Mutating a minibinder against a DUF6714 family protein

The target is a DUF6714 family protein from Pseudoalteromonas, possibly just one domain of it. Its site spans helices and loops, with many acidic side chains among aromatic and aliphatic ones.

Target sequence: MNKLALLDSLSYAFGSTKQPNCPLIDRPNLDWEDKEVIRILSGKSWEDFGIDVIKCCQVDLTAIVYRLAPAYFVYYLPSFMTLCLSNFDEIDVLSDSIFSVLSLNIQGGSEYESLFVKLSLNQKNTIRSFIKYFLHESQFDLEKEAKVADLVWERLS

Starting binder, 88 residues: MRVVERGKLATLAIEPNAFLIVFRVDAEPPYRLVLRTRNGDVLREAASDDADELIDEARRALRAMGVDLGSPPARRLFEIIDRIFREG

This is the structural model for those sequences.
């Protein structure tokens, strides 16, 4: 599946998702990175979270991935995938962090897995197509991570 | 190893599993770094009002990770850091 078809698939599969009924960050003591993540994302839908929001972020973009509550990671996942597809060179190493979570190589991986299992077939198929896109794009060091993620998502399907 | 720049932030992706992020913020102390694993663990943090002190801390972080500072990715990283820190 090419990039444009993937972007259409993201909009279709995730267009009606609702924000989680939980805090953006599930930590008792918020540090400076937590506060920056809250500042840039608070009040924004996944559709509002794009490259213009990213440019305002003063911390490394991987902090967004690691600081978000797992439910909010999954809620914003279509935005993360869009950024990887459309803005790969402008997002720090966010793509590496996305694949770490998709590979369940993350603290609290069982909670992410339980959320992934509950995704719709269309949502899971879109994520698998995203993983396969990066698996076939052998440039710049995501092939290993994409292979692991592909095995995980085959099992989850 | 891959070097990425965004605004006042430079990142070196260190194989197999770490990122060194060096950046400047509009706050005191302005010069900051984080060394982080791919699973999100923070291995090292530093902040300084002195650009040279923070650059030295970045060198120490890379040496501790076994990175050759003479390698092209490391040299590129420090060129970017120098610009970000010096040009304000």
């Amino acid at each position: 599946m090419n990039k444009l078809a993937l972007l259409d698939s993201l909009s279709y599969a995730f267009g009606s998702t609702k924000q989680p009924n939980c805090p953006l960050i599930d930590r008792p003591n918020l540090d400076w990175e937590d506060k920056e993540v809250i500042r840039i994302l608070s009040g924004k839908s996944w559709e509002d979270f794009g490259i213009d929001v990213i440019k305002c972020c003063q911390v490394d973009l991987t902090a967004i991935v690691y600081r978000l509550a797992p439910a909010y990671f999954v809620y914003y996942l279509p935005s993360f995938m869009t950024l990887c597809l459309s803005n790969f060179d402008e997002i720090d190493v966010l793509s590496d962090s996305i694949f770490s979570v998709l590979s369940l190589n993350i603290q609290g991986g069982s909670e992410y897995e339980s959320l992934f299992v509950k995704l719709s077939l269309n949502q899971k198929n879109t994520i698998r197509s995203f993983i396969k896109y990066f698996l076939h794009e052998s440039q710049f060091d995501l092939e290993k991570e994409a292979k692991v993620a592909d095995l995980v998502w085959e099992r989850l399907s | 190893m891959r070097v990425v720049e965004r605004g006042k932030l430079a990142t070196l992706a260190i194989e197999p599993n770490a990122f060194l992020i060096v950046f400047r913020v509009d706050a005191e102390p302005p010069y900051r770094l984080v060394l982080r694993t791919r699973n999100g663990d923070v291995l090292r943090e530093a902040a300084s009002d002195d650009a040279d002190e923070l650059i030295d801390e970045a060198r120490r972080a890379l040496r501790a990770m076994g990175v050759d500072l003479g390698s092209p990715p490391a040299r590129r990283l420090f060129e970017i850091i120098d610009r970000i820190f010096r040009e304000g």

All structures and binding effects here are computed, not measured. Each round mutates the template, meaning the best design so far, and is compared with it.

Round 1 changes arginine 6 to lysine, phenylalanine 19 to leucine and valine 34 to tyrosine. Here's what that does to this binder: predicted affinity drops sharply. In the template, loop residue Arg6 hydrogen-bonds to the target backbone at Ile54, Cys57 and Val59 and pairs with Asp92, while Phe19 rests against the target's Thr62, Val93 and Asp96. The mutant has no reliable pose, so I can't say which contacts fail.

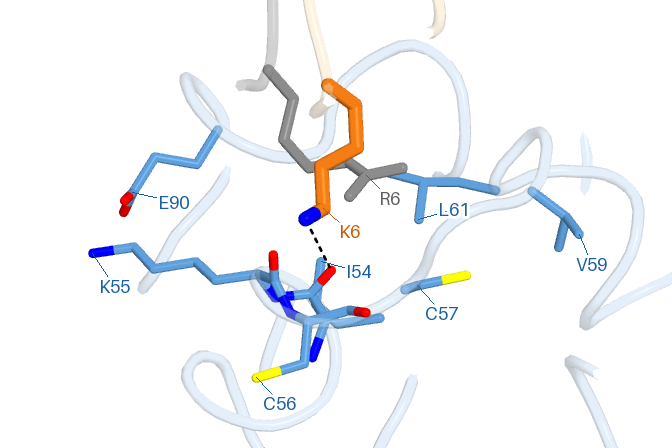
Arginine 6 to lysine, with the old side chain gray, the new one orange, and target residues including Ile54, Cys57 and Val59 blue. Here and below, any dashes link polar atoms that lie close in one sampled model; the discussion ignores those that don't recur across predictions.

Round 2 changes valine 4 to isoleucine, phenylalanine 23 to tryptophan and arginine 38 to asparagine. This form is predicted to grip the target less tightly. Ile4 still touches the target's Asp92, and Trp23 gains a backbone hydrogen bond at target Gln58. Asn38, however, gives up salt bridges to the target's Asp96 and Glu145, which may outweigh that gain.

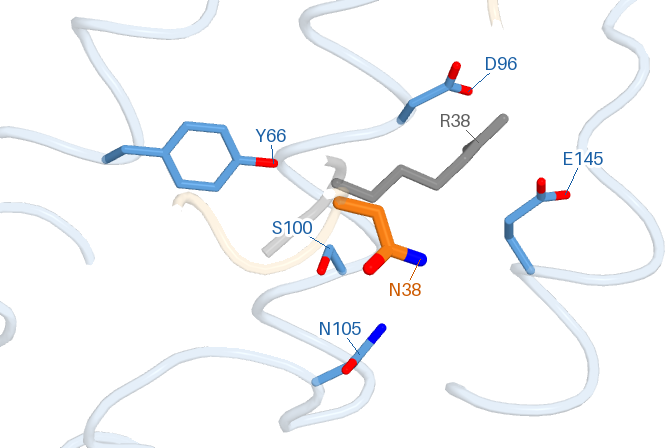
Arginine 38 to asparagine, near target Tyr66, Asp96, Ser100 and Glu145.

Round 3 changes asparagine 39 to glutamine, glycine 40 to methionine and aspartate 41 to histidine. What this does, basically, is greatly reduce modelled binding. The original loop touches the target's Asn105 and hydrogen-bonds to its Gln107. With the loop rewritten, the binder cannot be placed with confidence.

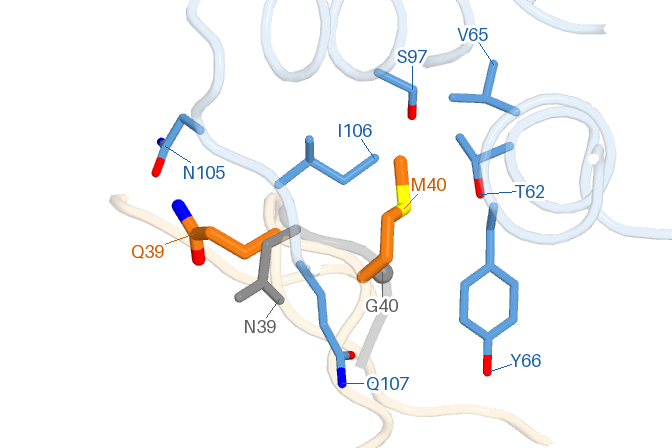
Asparagine 39 to glutamine and glycine 40 to methionine, near target Tyr66, Asn105 and Gln107.

Round 4 changes glutamate 45 to valine. For this mutation, the model expects binding to rise, and Val45 joins the template. Neither side chain holds a steady target contact from this fifth-strand position, so contacts don't explain the gain. Removing a negative charge may help against an acidic site.

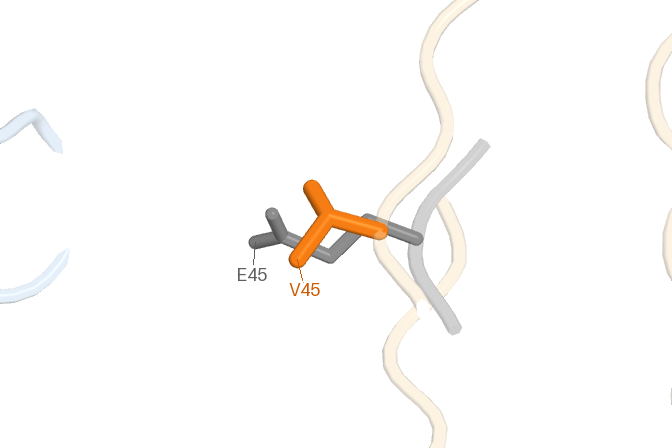
Glutamate 45 to valine, with no target residue close enough to draw.

Round 5 changes valine 4 to isoleucine, leucine 9 to arginine and phenylalanine 23 to tryptophan. The predicted effect is strongly favorable, and all three carry forward. Leu9 lay against the target's Val59 and Asp60, whereas Arg9 hydrogen-bonds to the target backbone at Cys57 and Val59, a good job for a long hydrogen-bond donor. The binder's Arg6 leaves that spot and picks up target Phe88.

Trp23 trades phenylalanine's contact with target Trp32 for Val59, Asp60 and a hydrogen bond to the Gln58 backbone, which an indole can donate and a phenyl ring cannot. Ile4 shifts from target Asp92 to Val93. Round 2 shared those two mutations, so Arg9 is tempting to credit, but that mutant also lacked Arg38.

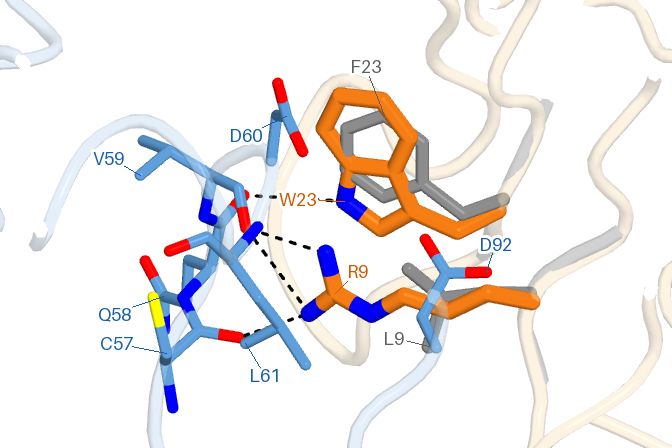
Leucine 9 to arginine and phenylalanine 23 to tryptophan, with the old binder overlaid on the new pose, near target Cys57 through Leu61 and Asp92.

Round 6 changes phenylalanine 19 to tyrosine, threonine 37 to phenylalanine and glycine 40 to glutamine. Here's what happens: computed affinity falls a long way. Tyr19 and Gln40 gain hydrogen bonds to the target's Asp96 and Gln107 respectively, and Phe37 finds no lasting partner. Meanwhile the binder's Arg38 loses its bonds to target Tyr66, Asp96 and Ser100, suggesting a displaced loop.

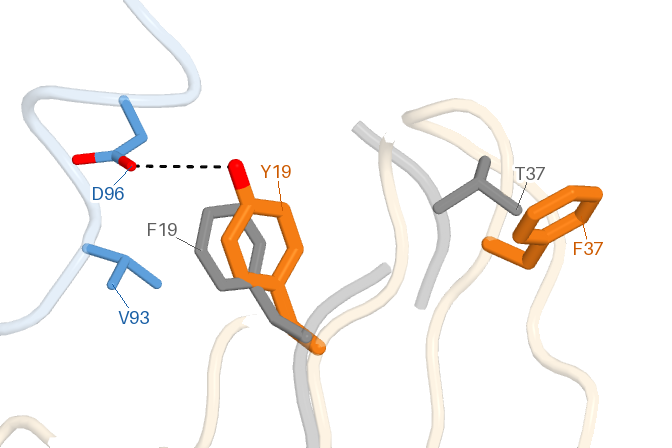
Phenylalanine 19 to tyrosine and threonine 37 to phenylalanine, with target Val93 and Asp96.

Round 7 changes arginine 32 to leucine, valine 34 to isoleucine and asparagine 39 to aspartate. This version is expected to grip far less tightly. Leu32 loses arginine's hydrogen bond to the target's Gln58 backbone, Ile34 stays on target Asp60, and Asp39 only grazes target Asn105, where asparagine sat snugly. The binder also becomes more negative, probably a poor match here.

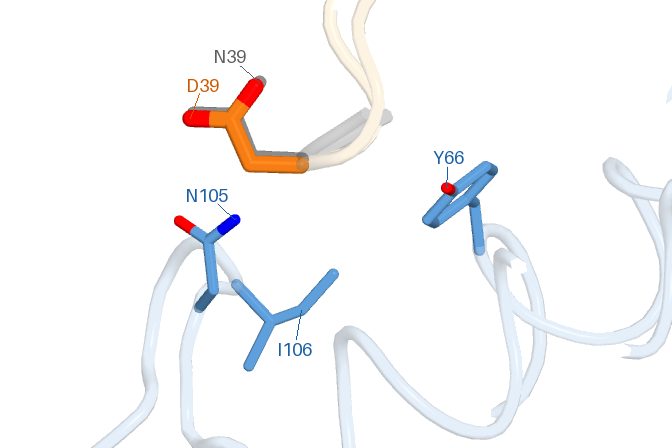
Asparagine 39 to aspartate, near target Tyr66, Asn105 and Ile106.

Round 8 changes glycine 40 to leucine. Basically, this cuts predicted binding severely. Leu40 presses against the target's Tyr66, which glycine only brushed, but the binder's Arg6 loses bonds to target Asp92, Asp96 and Phe140. My inference is that the loop needs glycine's small size or backbone freedom, which also fits the methionine and glutamine mutants.

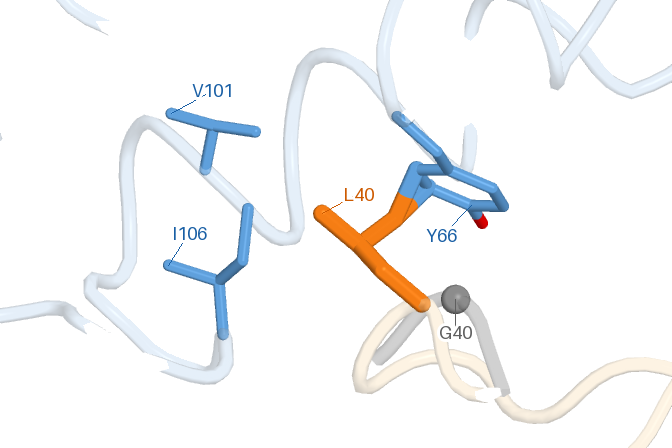
Glycine 40 to leucine, near target Tyr66, Val101 and Ile106.

Round 9 changes tryptophan 23 to histidine, arginine 38 to histidine and asparagine 39 to isoleucine. For this set, the model expects binding to fall steeply. His23 keeps only its contact with target Val59, and His38 retains the backbone hydrogen bonds but not the salt bridges. Ile39 adds contact with target Ile106, apparently too little to compensate.

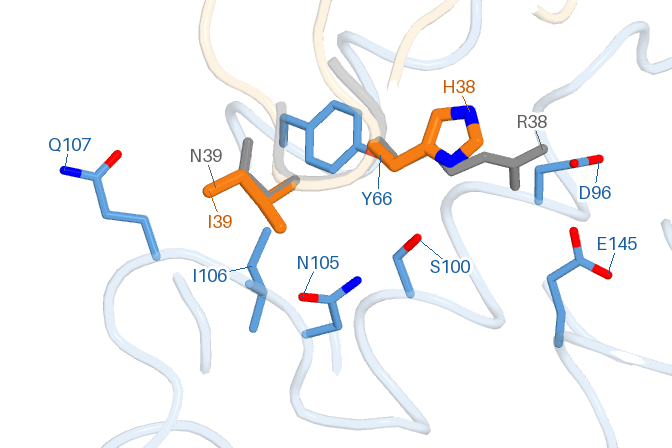
Arginine 38 to histidine and asparagine 39 to isoleucine, near target Asp96, Asn105, Ile106 and Glu145.

Round 10 changes arginine 6 to lysine, isoleucine 21 to threonine and arginine 36 to glutamate. The prediction is strongly unfavorable, with no trustworthy pose. In the template, Ile21 hardly reaches the target, but Arg6 bonds to its backbone and Asp96, and Arg36 pairs with its Glu33 and Asp60. Replacing either arginine could be responsible.

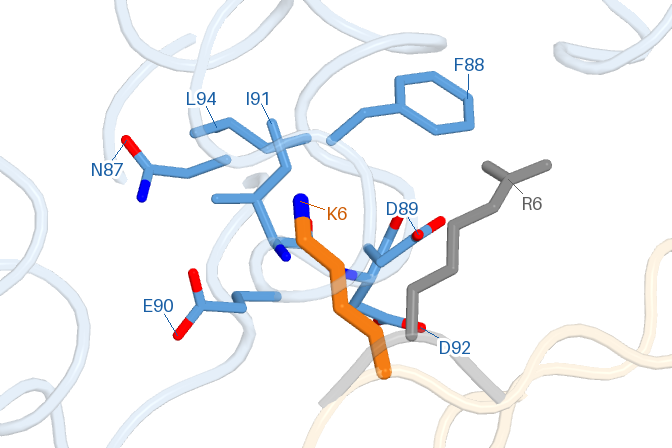
Arginine 6 to lysine, with the mutant overlaid on the template's pose, near target Phe88, Asp89 and Asp92.

Round 11 changes arginine 2 to tyrosine. Here's what this does: it leaves predicted affinity about the same, so the template stays. Arg2, on the first strand, forms salt bridges with the target's Asp96, Asp141 and Glu145, whereas Tyr2 just leans on Asp141. Those bridges seem to add little net benefit, or the ring's packing replaces it.

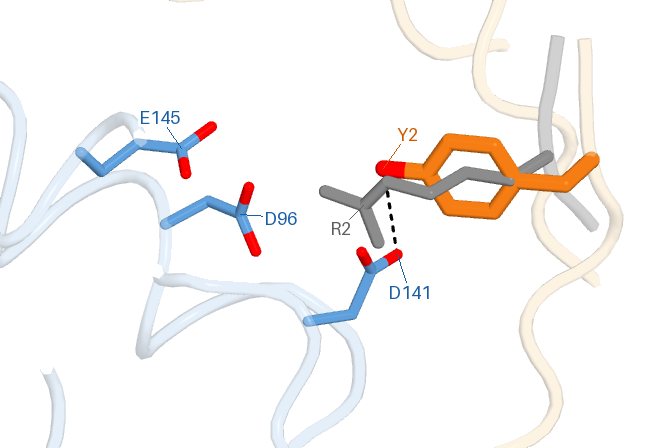
Arginine 2 to tyrosine, near target Asp96, Asp141 and Glu145.

Round 12 changes arginine 6 to methionine, arginine 38 to glutamine and valine 45 to tryptophan. This form grips less tightly in the model. Met6 lies along the target's Glu90, Ile91 and Asp92 without arginine's polar bonds, and Gln38 keeps only its backbone hydrogen bonds. Val45 by now touches target Trp32, as does Trp45, so the missing arginines are the likelier cause.

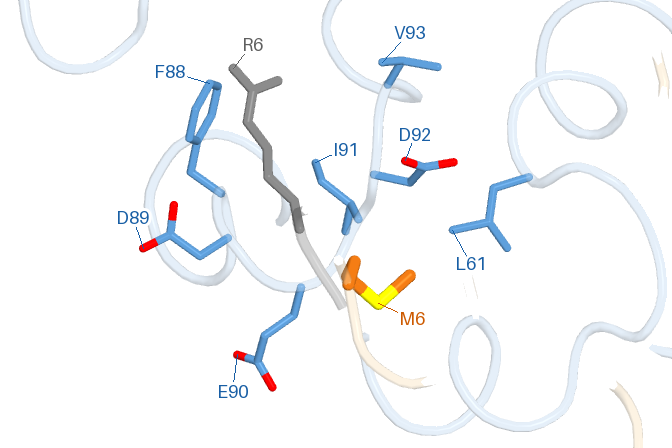
Arginine 6 to methionine, near target Phe88 through Val93.

Round 13 changes arginine 2 to lysine, tryptophan 23 to glutamine and arginine 38 to methionine. What that does is reduce computed binding by a lot. Lys2 has no stable contact, and Gln23 loses the bond to the target's Gln58 backbone. Met38 still reaches target Asp96 and Glu145, but has no charge to offer them.

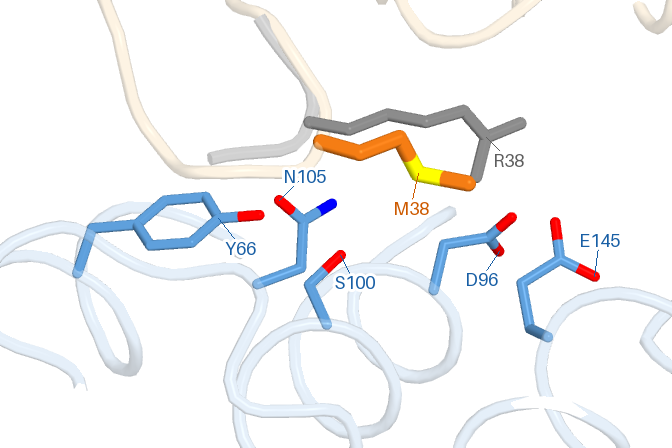
Arginine 38 to methionine, near target Tyr66, Asp96 and Glu145.

Round 14 changes arginine 36 to glutamate alone. The model expects binding to fall sharply and settles on no convincing pose. This fourth-strand arginine pairs with the target's Glu33 and Asp60 and lies against its Tyr66. Target Arg67 is also close and might welcome a glutamate, but repulsion from the acids probably dominates. This mutation could by itself account for round 10.

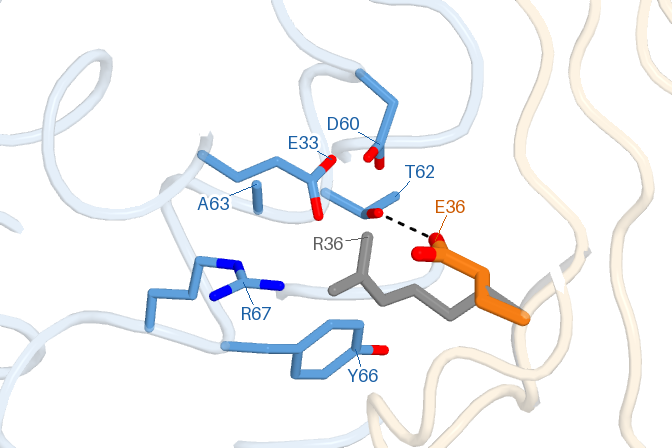
Arginine 36 to glutamate, near target Glu33, Asp60, Tyr66 and Arg67.

Round 15 changes arginine 2 to glutamine. The predicted effect is roughly neutral, and the template keeps Arg2. Gln2 replaces the salt bridges with a hydrogen bond to the target's Asp141. Together with tyrosine, this suggests the position doesn't need a charge.

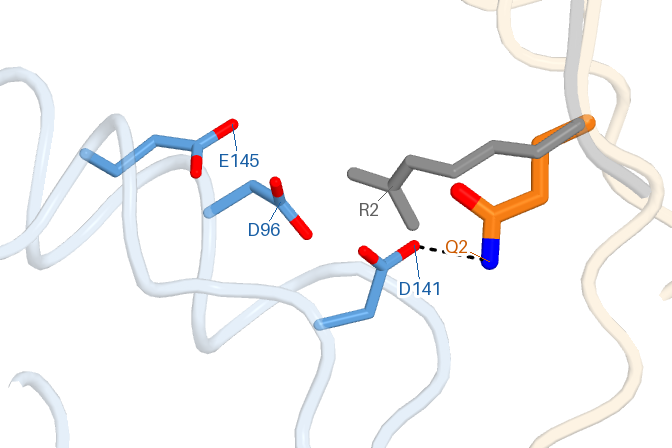
Arginine 2 to glutamine, near target Asp96, Asp141 and Glu145.

The best design is the round 5 template, carrying valine 4 to isoleucine, leucine 9 to arginine, phenylalanine 23 to tryptophan and glutamate 45 to valine. It is predicted to bind far better than the start, with a confidently modelled interface.

Final binder: MRVIERGKRATLAIEPNAFLIVWRVDAEPPYRLVLRTRNGDVLRVAASDDADELIDEARRALRAMGVDLGSPPARRLFEIIDRIFREG

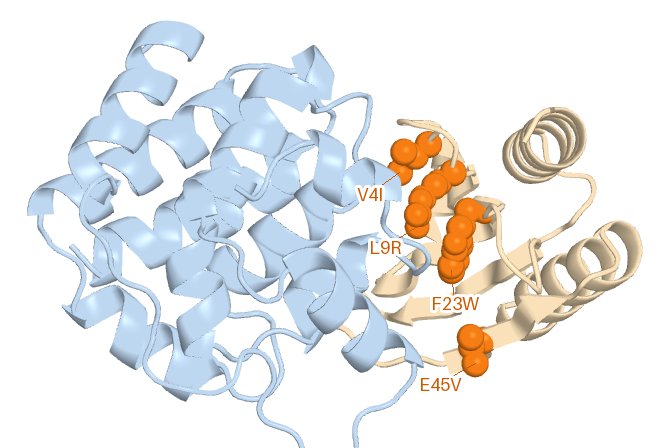
The final complex, with the target pale blue, the binder pale orange and the mutated side chains as orange spheres.

For this target, the predictions favor well-placed arginines: binder Arg36 between target Glu33 and Asp60, Arg38 against target Asp96 and Glu145, and Arg6 and Arg9 bonding to the target's loop backbones. Of these, only Arg36 was changed alone. They also favor tryptophan at binder position 23, which both packs and donates a hydrogen bond, and valine over glutamate at 45, while Ile4 and Phe19 cover the target's Val93. Binder position 2 tolerates neutral replacements. The predictions argue against an acid at 36, bulk in place of Gly40 and, less certainly, giving up arginine at 6 or 38.